User: I have two sequences and want to learn what makes one a better partner for the other.
Target, a response regulatory domain-containing protein from Omnitrophica bacterium: MPYIILLMEDDDVLRRYLAKLLRGDGFEVIEAPTIKTAVESVQEQKIDIVVADLKMPDDTAIGFMNKISDLRLHIPVIIMTAYGDWETYLEALDLGVCAYLNKPIEYSDLKEKIKIGLLKNKH
Starting binder, a nanobody: QVQLQESGGGLVQAGGSLRVSCAASGRISDNYIVAWFRQAPGKEREFLAAMYREVVLQYGDSVRGRFTISRDYAKNSVDLQLDGLRPEDTAVYYCAALDTDGTHYSFESFDYWGQGTQVTVSS

Structure prediction before any mutation:
């Protein structure tokens, strides 16, 4: 069974491109253009790892992590951001983020972080 | 109607560096994926790197760690920094652009191509 990635990205072109690359590497990808859609997805099916842009149209990836924690879901989350700051980074660490990546993000680095996150979750 | 022009090619010694630039005759909009390719005589055209807005989408396996794609908004260009050059990097370097502003486009086929710039690496 392939691992299932929830990809939270509001930019349609970037989301489609990343999904294409991830699917080509053997992952199943659930695409979510909003936090609302992402929260619905984690409740509808098992998600193995989340890749999320920090800023989304309706909330942040931090807000998403708080929502899934309230639902008692323990899913590794990788955050991508163009505008990281120390306060947001520290908040993500306190919530147990799997990785925090500054844009521009090269796909092979993202793929490596996903593999690491999936291995940690198995243990 | 986008016309692409590469510049910055030339002759360089092995181990050296060059910067090739892709400029547009019109404005390269934020809705274009810009990519670099190369083709040596008798070989298939090889993908090197692609960029969308501020995001590096992908590097080709043969050039990862040596080549860097970047966007220069002041010059309206997408550049490829070529470091650690080897004789096998000798090729014509092409930039290409994919218009993502439509409802149907394919990441497998680019809409616009430049004429190419020659890079020659001497031993």
């Amino acid at each position: 069974m392939p691992y299932i990635i929830l990809l939270m990205e509001d930019d349609d072109v970037l989301r489609r491109y990343l999904a294409k690359l991830l699917r080509g590497d053997g992952f199943e990808v659930i695409e979510a253009p909003t936090i609302k859609t992402a929260v619905e997805s984690v409740q509808e099916q098992k998600i193995d790892i989340v890749v999320a842009d920090l800023k989304m149209p309706d909330d942040t990836a931090i807000g998403f992590m708080n929502k899934i924690s309230d639902l008692r879901l323990h899913i590794p989350v990788i955050i991508m951001t163009a505008y990281g700051d120390w306060e947001t980074y520290l908040e993500a660490l306190d919530l147990g983020v799997c990785a925090y990546l500054n844009k521009p993000i090269e796909y092979s680095d993202l793929k490596e972080k996903i593999k690491i996150g999936l291995l940690k979750n198995k243990h | 109607q986008v016309q692409l022009q590469e510049s910055g090619g030339g002759l360089v010694q092995a181990g050296g560096s060059l910067r090739v630039s892709c400029a547009a005759s019109g404005r390269i909009s934020d809705n274009y994926i810009v990519a670099w390719f190369r083709q040596a005589p008798g070989k298939e055209r090889e993908f090197l790197a692609a960029m969308y807005r501020e995001v590096v989408l992908q590097y080709g396996d043969s050039v990862r760690g040596r080549f860097t794609i970047s966007r220069d908004y002041a010059k309206n260009s997408v550049d490829l920094q070529l470091d650690g050059l080897r004789p096998e990097d000798t090729a014509v370097y092409y930039c290409a652009a994919l218009d993502t502003d439509g409802t149907h486009y394919s990441f497998e086929s680019f809409d616009y191509w430049g004429q190419g710039t020659q890079v020659t690496v001497s031993s």
Where do they meet?

Model: On the target, the site is one face built from D11, the helix residues V13 to L21, the loop K103 to E106, and Y107 and S108 just after it. The binder reaches it mostly with CDR2: Y52 touches D11, V13 and L14, R53 forms a salt bridge with D11, V55 packs against L14, L57 against Y17, and Q58 hydrogen-bonds to Y17. I33 in CDR1 and T100 in CDR3 cover V13, while Y105, F107 and E108 in CDR3 meet R16, Y17 and K20. Framework R64 pairs with E106. Binder numbers simply count along the chain. Structures and binding effects here are all computational predictions, not measurements.

User: Start with CDR3. Y105 hydrogen-bonds to the target's R16, and F107 lies over R16, Y17 and K20. What does the double mutant Y105K, F107I do?

Model: Predicted binding is greatly reduced, so the working design stays as it was. The model finds no reliable placement for this mutant, so its new contacts can't be read. One likely problem is charge: K105 brings a positive group towards R16, which is also positive. The pair doesn't show how much each replacement contributes.

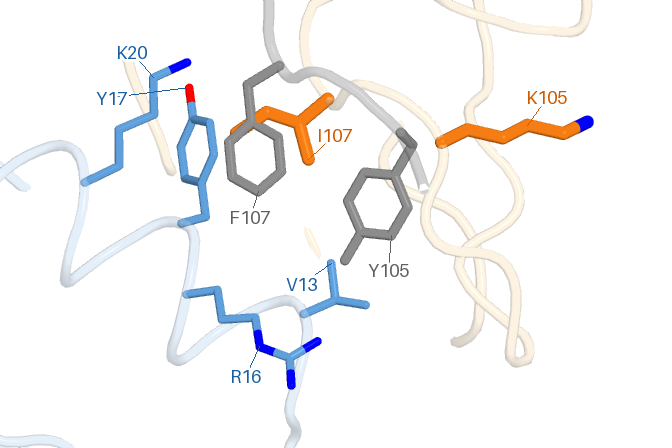
Close-up of Y105K and F107I with target residues V13, R16, Y17 and K20; the old side chains are gray, the new ones orange and the target blue. Only one of the repeated predictions is pictured each time, with dashes for its possible hydrogen bonds; the text counts only contacts that most of the models share.

User: Now CDR2. A50 only grazes the target's Y17, and Q58 hydrogen-bonds to it. What if they become A50M and Q58W?

Model: That mutant is a much poorer predicted binder, and neither replacement is kept. Again the interface isn't modelled with confidence. Both new side chains are far larger than the old ones, so crowding around Y17 is a reasonable guess, but the two effects can't be separated here.

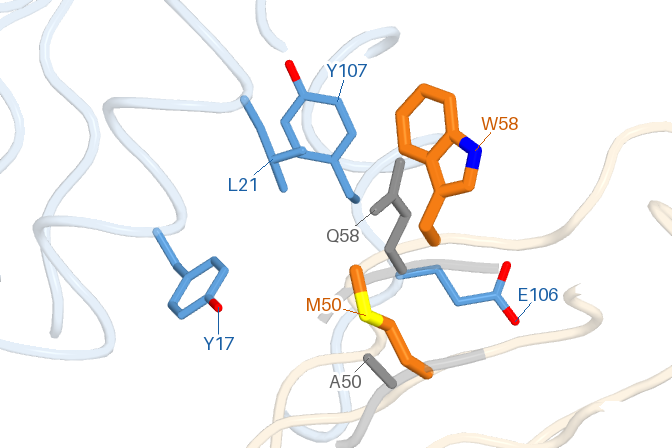
Close-up of Q58W and A50M with target residues Y17, L21, E106 and Y107.

User: V55, also in CDR2, packs against the target's L14. What about V55T?

Model: Predicted binding is improved, and V55T joins the working design. The contacts alone don't explain it: T55 touches L14 and P104 only lightly, less than valine's packing on L14. Threonine is close to valine in size but polar, which may suit a spot at the edge of the greasy patch, beside the polar end of the K103 to E106 loop.

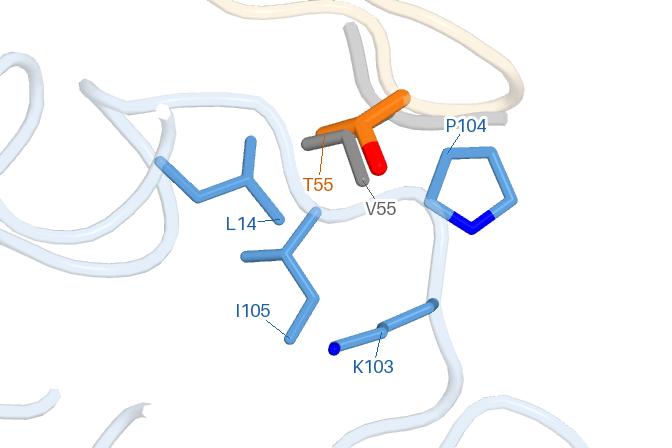
Close-up of V55T with target residues L14, K103, P104 and I105.

User: Next door, V56 lightly touches P104, I105 and E106. Does a longer side chain, V56L, matter?

Model: Predicted binding is essentially unchanged, so valine stays for now. L56 packs on E106, and the binder's R64 also gains packing there. Leucine's extra bulk is greasy, and an acidic residue is probably not the partner to reward it.

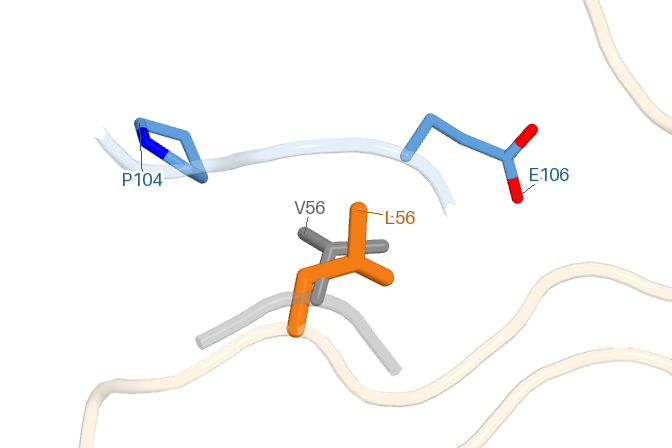
Close-up of V56L with target residues P104 and E106.

User: L57 packs on the target's Y17. What happens with a long, charged side chain there, L57R?

Model: This mutant is a better predicted binder, and L57R is carried forward. The leucine's packing on Y17 goes, but the backbone of R57 now hydrogen-bonds with the backbone of I105 and Y107. T55 gains a similar backbone bond with I105 and packs on K103, while I33 reaches Y17. Two hydrogen bonds are lost, from Y59 to E106 and from R64 to S108. The gain probably comes from this closer pairing along the loop, since no contact shows the arginine's charge at work.

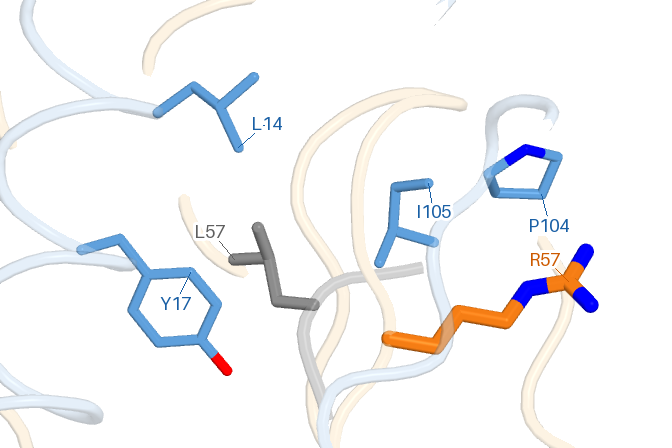
Close-up of L57R with target residues L14, Y17, P104 and I105.

User: Over to CDR1. N31 has no steady contact, and I33 packs on V13 and Y17. What does N31A, I33E do?

Model: Predicted binding is much reduced, and the working design keeps both original residues. The model can't place the mutant reliably. I33E is the likelier culprit, because it puts a negative charge where a greasy side chain had covered V13 and Y17, but the pair was not split to check.

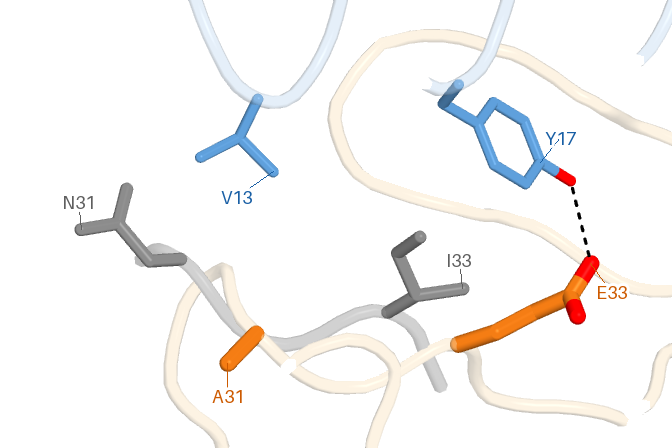
Close-up of I33E and N31A with target residues V13 and Y17.

User: T55 now packs on L14 and K103, and Y105 only brushes R16. Suppose the mutant is T55I, Y105F?

Model: It is a far poorer predicted binder, so T55 and Y105 remain. The contacts hardly account for this. I55 keeps everything T55 had, F105 packs on R16, and Y52 even gains Y17. What both replacements do share is the loss of a hydroxyl group, so lost polarity is a possible reason, though a tentative one.

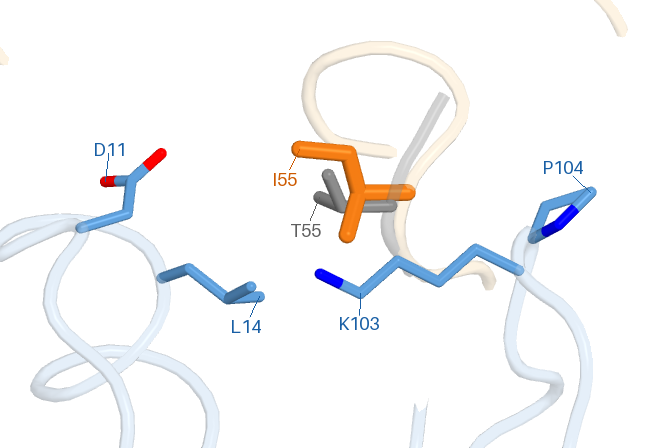
Close-up of T55I with target residues D11, L14, K103 and P104.

User: Back to Q58, which hydrogen-bonds to Y17 and packs on L21. What about Q58K, together with S106T at a CDR3 position that has no steady contact?

Model: Predicted binding drops sharply, and both replacements are left out. The mutant has no dependable modelled interface to inspect. Q58K probably matters more, as it sets a positive charge against the greasy L21, but S106T can't be cleared from this pair alone.

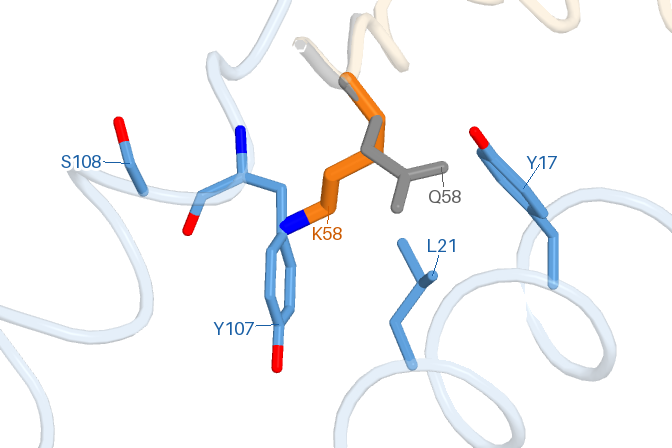
Close-up of Q58K, laid onto the earlier design's pose, with target residues Y17, L21, Y107 and S108.

User: F107 changed earlier alongside Y105. What does F107I do by itself, with F107 now packing on Y17 and K20?

Model: Alone, it makes a much poorer predicted binder, so F107 stays. The mutant's placement is too uncertain to read contacts from. Isoleucine is greasy too, but it lacks the flat aromatic ring that can stack on Y17 and lie along the chain of K20. That loss is the likely reason.

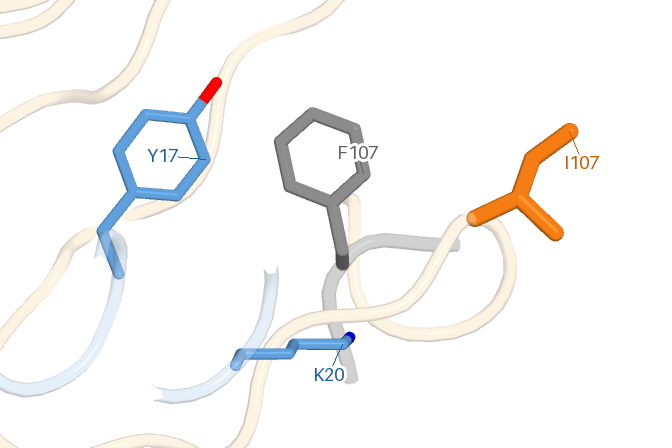
Close-up of F107I, laid onto the earlier design's pose, with target residues Y17 and K20.

User: In CDR2, Y52 hydrogen-bonds to D11 and packs on D11, V13 and L14, while V56 now packs on L14 and Y17. What about Y52I with V56L?

Model: Predicted binding is improved, and both replacements enter the working design. I52 gives up D11 and V13 but packs on L14 and Y17. L56 covers L14, Y17, L18, I105 and Y107, a much broader greasy contact than valine made. R53 also packs on D11 and V13. Better filling of the greasy patch is the probable reason. V56L made no difference before L57R was in place, but this pair doesn't tell us which replacement brings the gain.

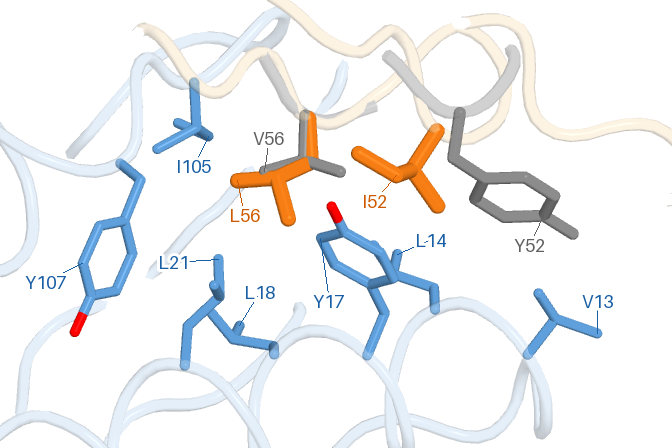
Close-up of V56L and Y52I with target residues V13, L14, Y17, L18, L21, I105 and Y107.

User: A50 still only grazes Y17. Does A50M on its own change anything?

Model: Yes, predicted binding is reduced, and alanine stays. M50 does pack on Y17, and R64 gains a salt bridge with E106. But I33 loses Y17, R53 loses its packing on D11, and L56 loses I105. The larger side chain probably takes up room its neighbors were using.

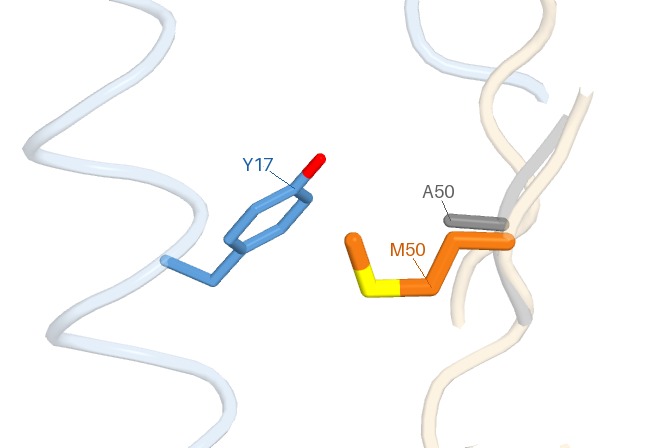
Close-up of A50M with target residue Y17.

User: How much does L56 itself contribute? Try L56A.

Model: This mutant is a poorer predicted binder, so leucine stays. A56 only grazes L14, P104 and I105, its packing on Y17, L18 and Y107 is gone, and T55 loses L14. Alanine is probably too small to fill the space. As a single replacement, this supports leucine's value in the present design.

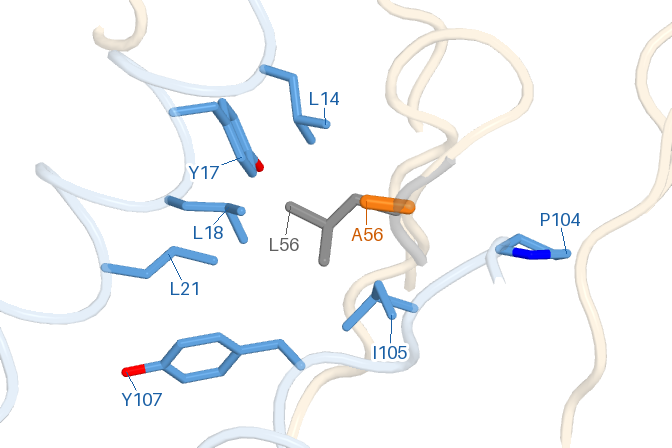
Close-up of L56A with target residues L14, Y17, L18, L21, P104, I105 and Y107.

User: Y59 packs on E106. Does its hydroxyl matter, judging by Y59F?

Model: Predicted binding is about the same, so the working design keeps tyrosine. F59 packs on E106 just as Y59 does, though R64 loses its hydrogen bond to S108. The ring seems to do the work here, and the hydroxyl looks dispensable.

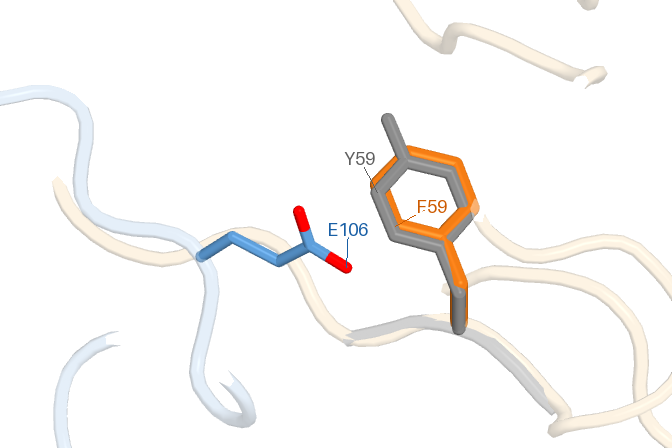
Close-up of Y59F with target residue E106.

User: If leucine fills position 56, what about a ring? Take L56F together with E108I, where E108 only grazes K20.

Model: The mutant is a much poorer predicted binder, and neither replacement is adopted. F56 still packs on L14, L18, I105 and Y107 and adds L21, but it loses Y17, and T55 loses L14. Phenylalanine may be too bulky for this space. I108 touches K20 as lightly as before, but it removes a negative charge near a positive residue, so its share remains open.

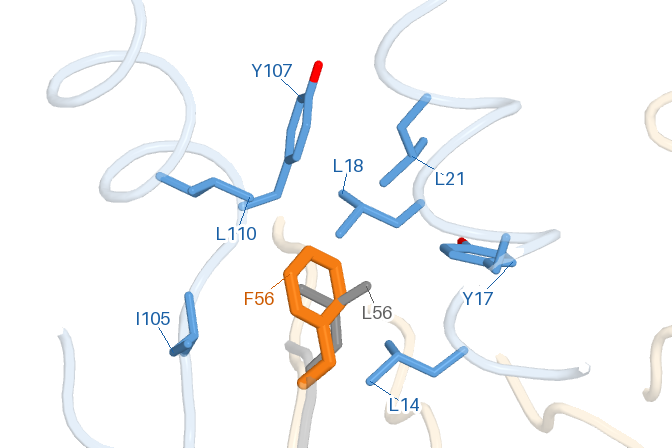
Close-up of L56F with target residues L14, Y17, L18, L21, I105, Y107 and L110.

User: I52 packs on L14 and Y17, and E54 lightly touches P104. What does I52T, E54L do?

Model: Predicted binding falls a long way, so I52 and E54 stay. T52 packs on V13 instead of L14 and Y17, and R53 loses all its contacts with D11 and V13, salt bridge included. Threonine is probably too polar and too small to anchor this greasy spot. L54 touches P104 no more than E54 did, but its effect isn't isolated.

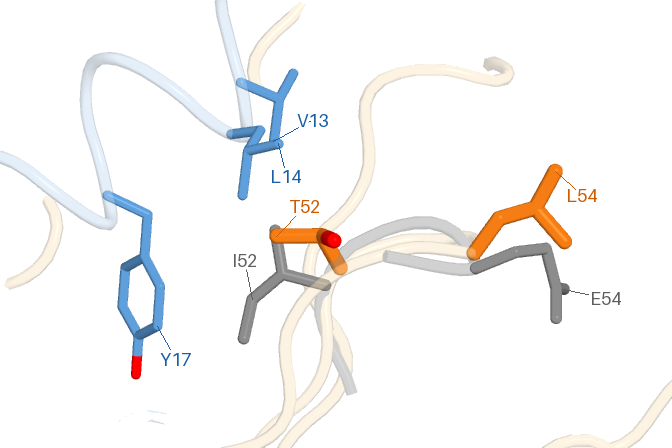
Close-up of I52T and E54L with target residues V13, L14 and Y17.

User: R53 holds a salt bridge with D11, and F107 packs on R16, Y17 and K20. What about R53S with F107W?

Model: Predicted binding is far weaker, and both original residues stay. S53 only grazes D11 and L14, so the salt bridge is gone. W107 keeps Y17 and K20 but loses R16, and Y105 drops its hydrogen bond to R16. A new salt bridge from R64 to E106 doesn't make up for this. The lost charge pairing at D11 is a plausible main cause, though the larger ring may contribute.

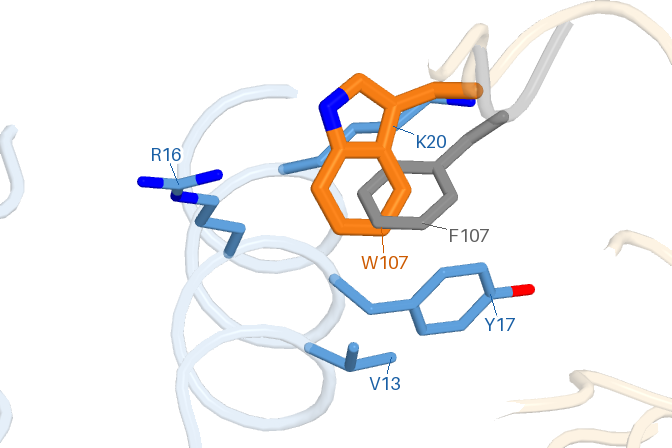
Close-up of F107W with target residues V13, R16, Y17 and K20.

User: Can the greasy pair I33 and I52 be reshaped, as I33V with I52F?

Model: It makes a much poorer predicted binder, so both isoleucines stay. V33 has no steady contact where I33 packed on V13 and Y17. F52 packs on V13 and L14 but not Y17, and packing by R53 and Q58 is lost as well. Both side chains remain greasy, so size and shape are the likely issue, but the blame can't be divided.

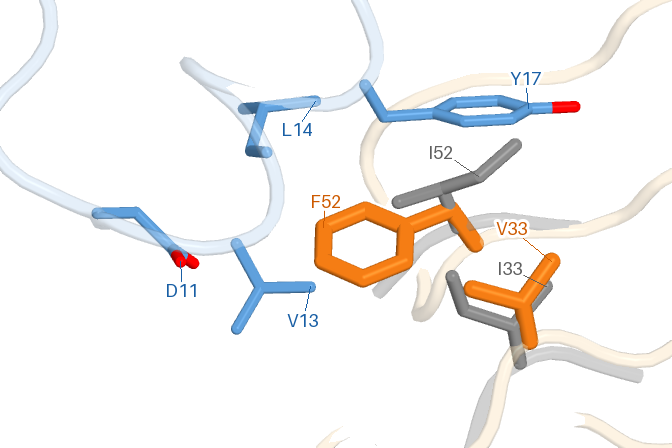
Close-up of I52F and I33V with target residues D11, V13, L14 and Y17.

User: And Q58I, alone? Q58 both hydrogen-bonds to Y17 and packs on Y17 and L21.

Model: Predicted binding is greatly reduced, and glutamine stays. I58 still packs on Y17 and L21, and R64 gains a salt bridge with E106, but the hydrogen bond to Y17 disappears and L56 loses I105. Since the packing survives, the missing hydrogen bond is the likeliest reason.

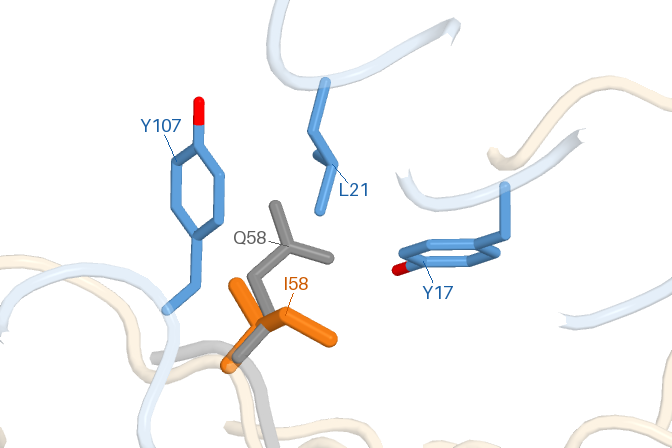
Close-up of Q58I with target residues Y17, L21 and Y107.

User: So which design comes out best overall?

Model: The one carrying V55T, L57R, Y52I and V56L, which is a far better predicted binder than the starting nanobody. Whether it really binds is unknown.
Best design: QVQLQESGGGLVQAGGSLRVSCAASGRISDNYIVAWFRQAPGKEREFLAAMIRETLRQYGDSVRGRFTISRDYAKNSVDLQLDGLRPEDTAVYYCAALDTDGTHYSFESFDYWGQGTQVTVSS

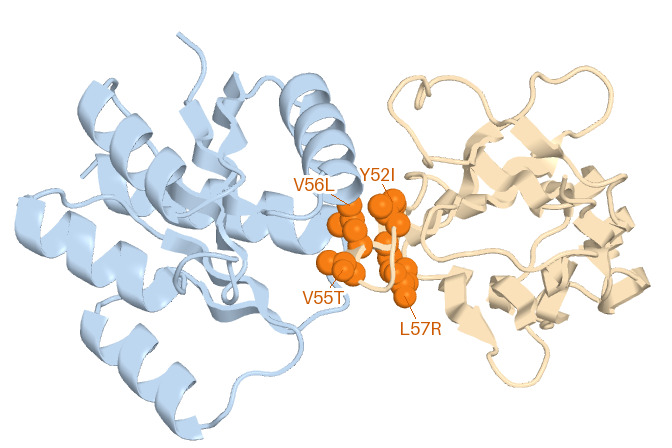
The whole complex, with the target pale blue, the binder pale orange and the side chains that differ from the start shown as orange spheres.

User: What does this target want from a binder?

Model: The predictions favor a greasy CDR2 core over L14 and Y17, with side chains that fit closely. Leucine suits position 56: alanine is worse, and phenylalanine fails in a pair. Isoleucine looks best at 52 and 33, though every change there came with another. Position 50 should stay small.

Around that core, polar groups need exact places. Q58 should keep its hydrogen bond to Y17, as no replacement tried there does well. R53 appears valuable for its salt bridge with D11, though it was only changed alongside F107. Threonine at 55 and arginine at 57 are favored beside the K103 to Y107 stretch, where backbone hydrogen bonds line up. At 59, an aromatic ring on E106 is enough.

In CDR3, F107 should remain phenylalanine: isoleucine fails alone, and tryptophan fails in a pair. Y105 is best left alone, with less certainty. Avoid placing positive charge by R16 or negative charge by V13 and Y17, and don't count contacts alone, since several mutants gain some and are still poorer predicted binders.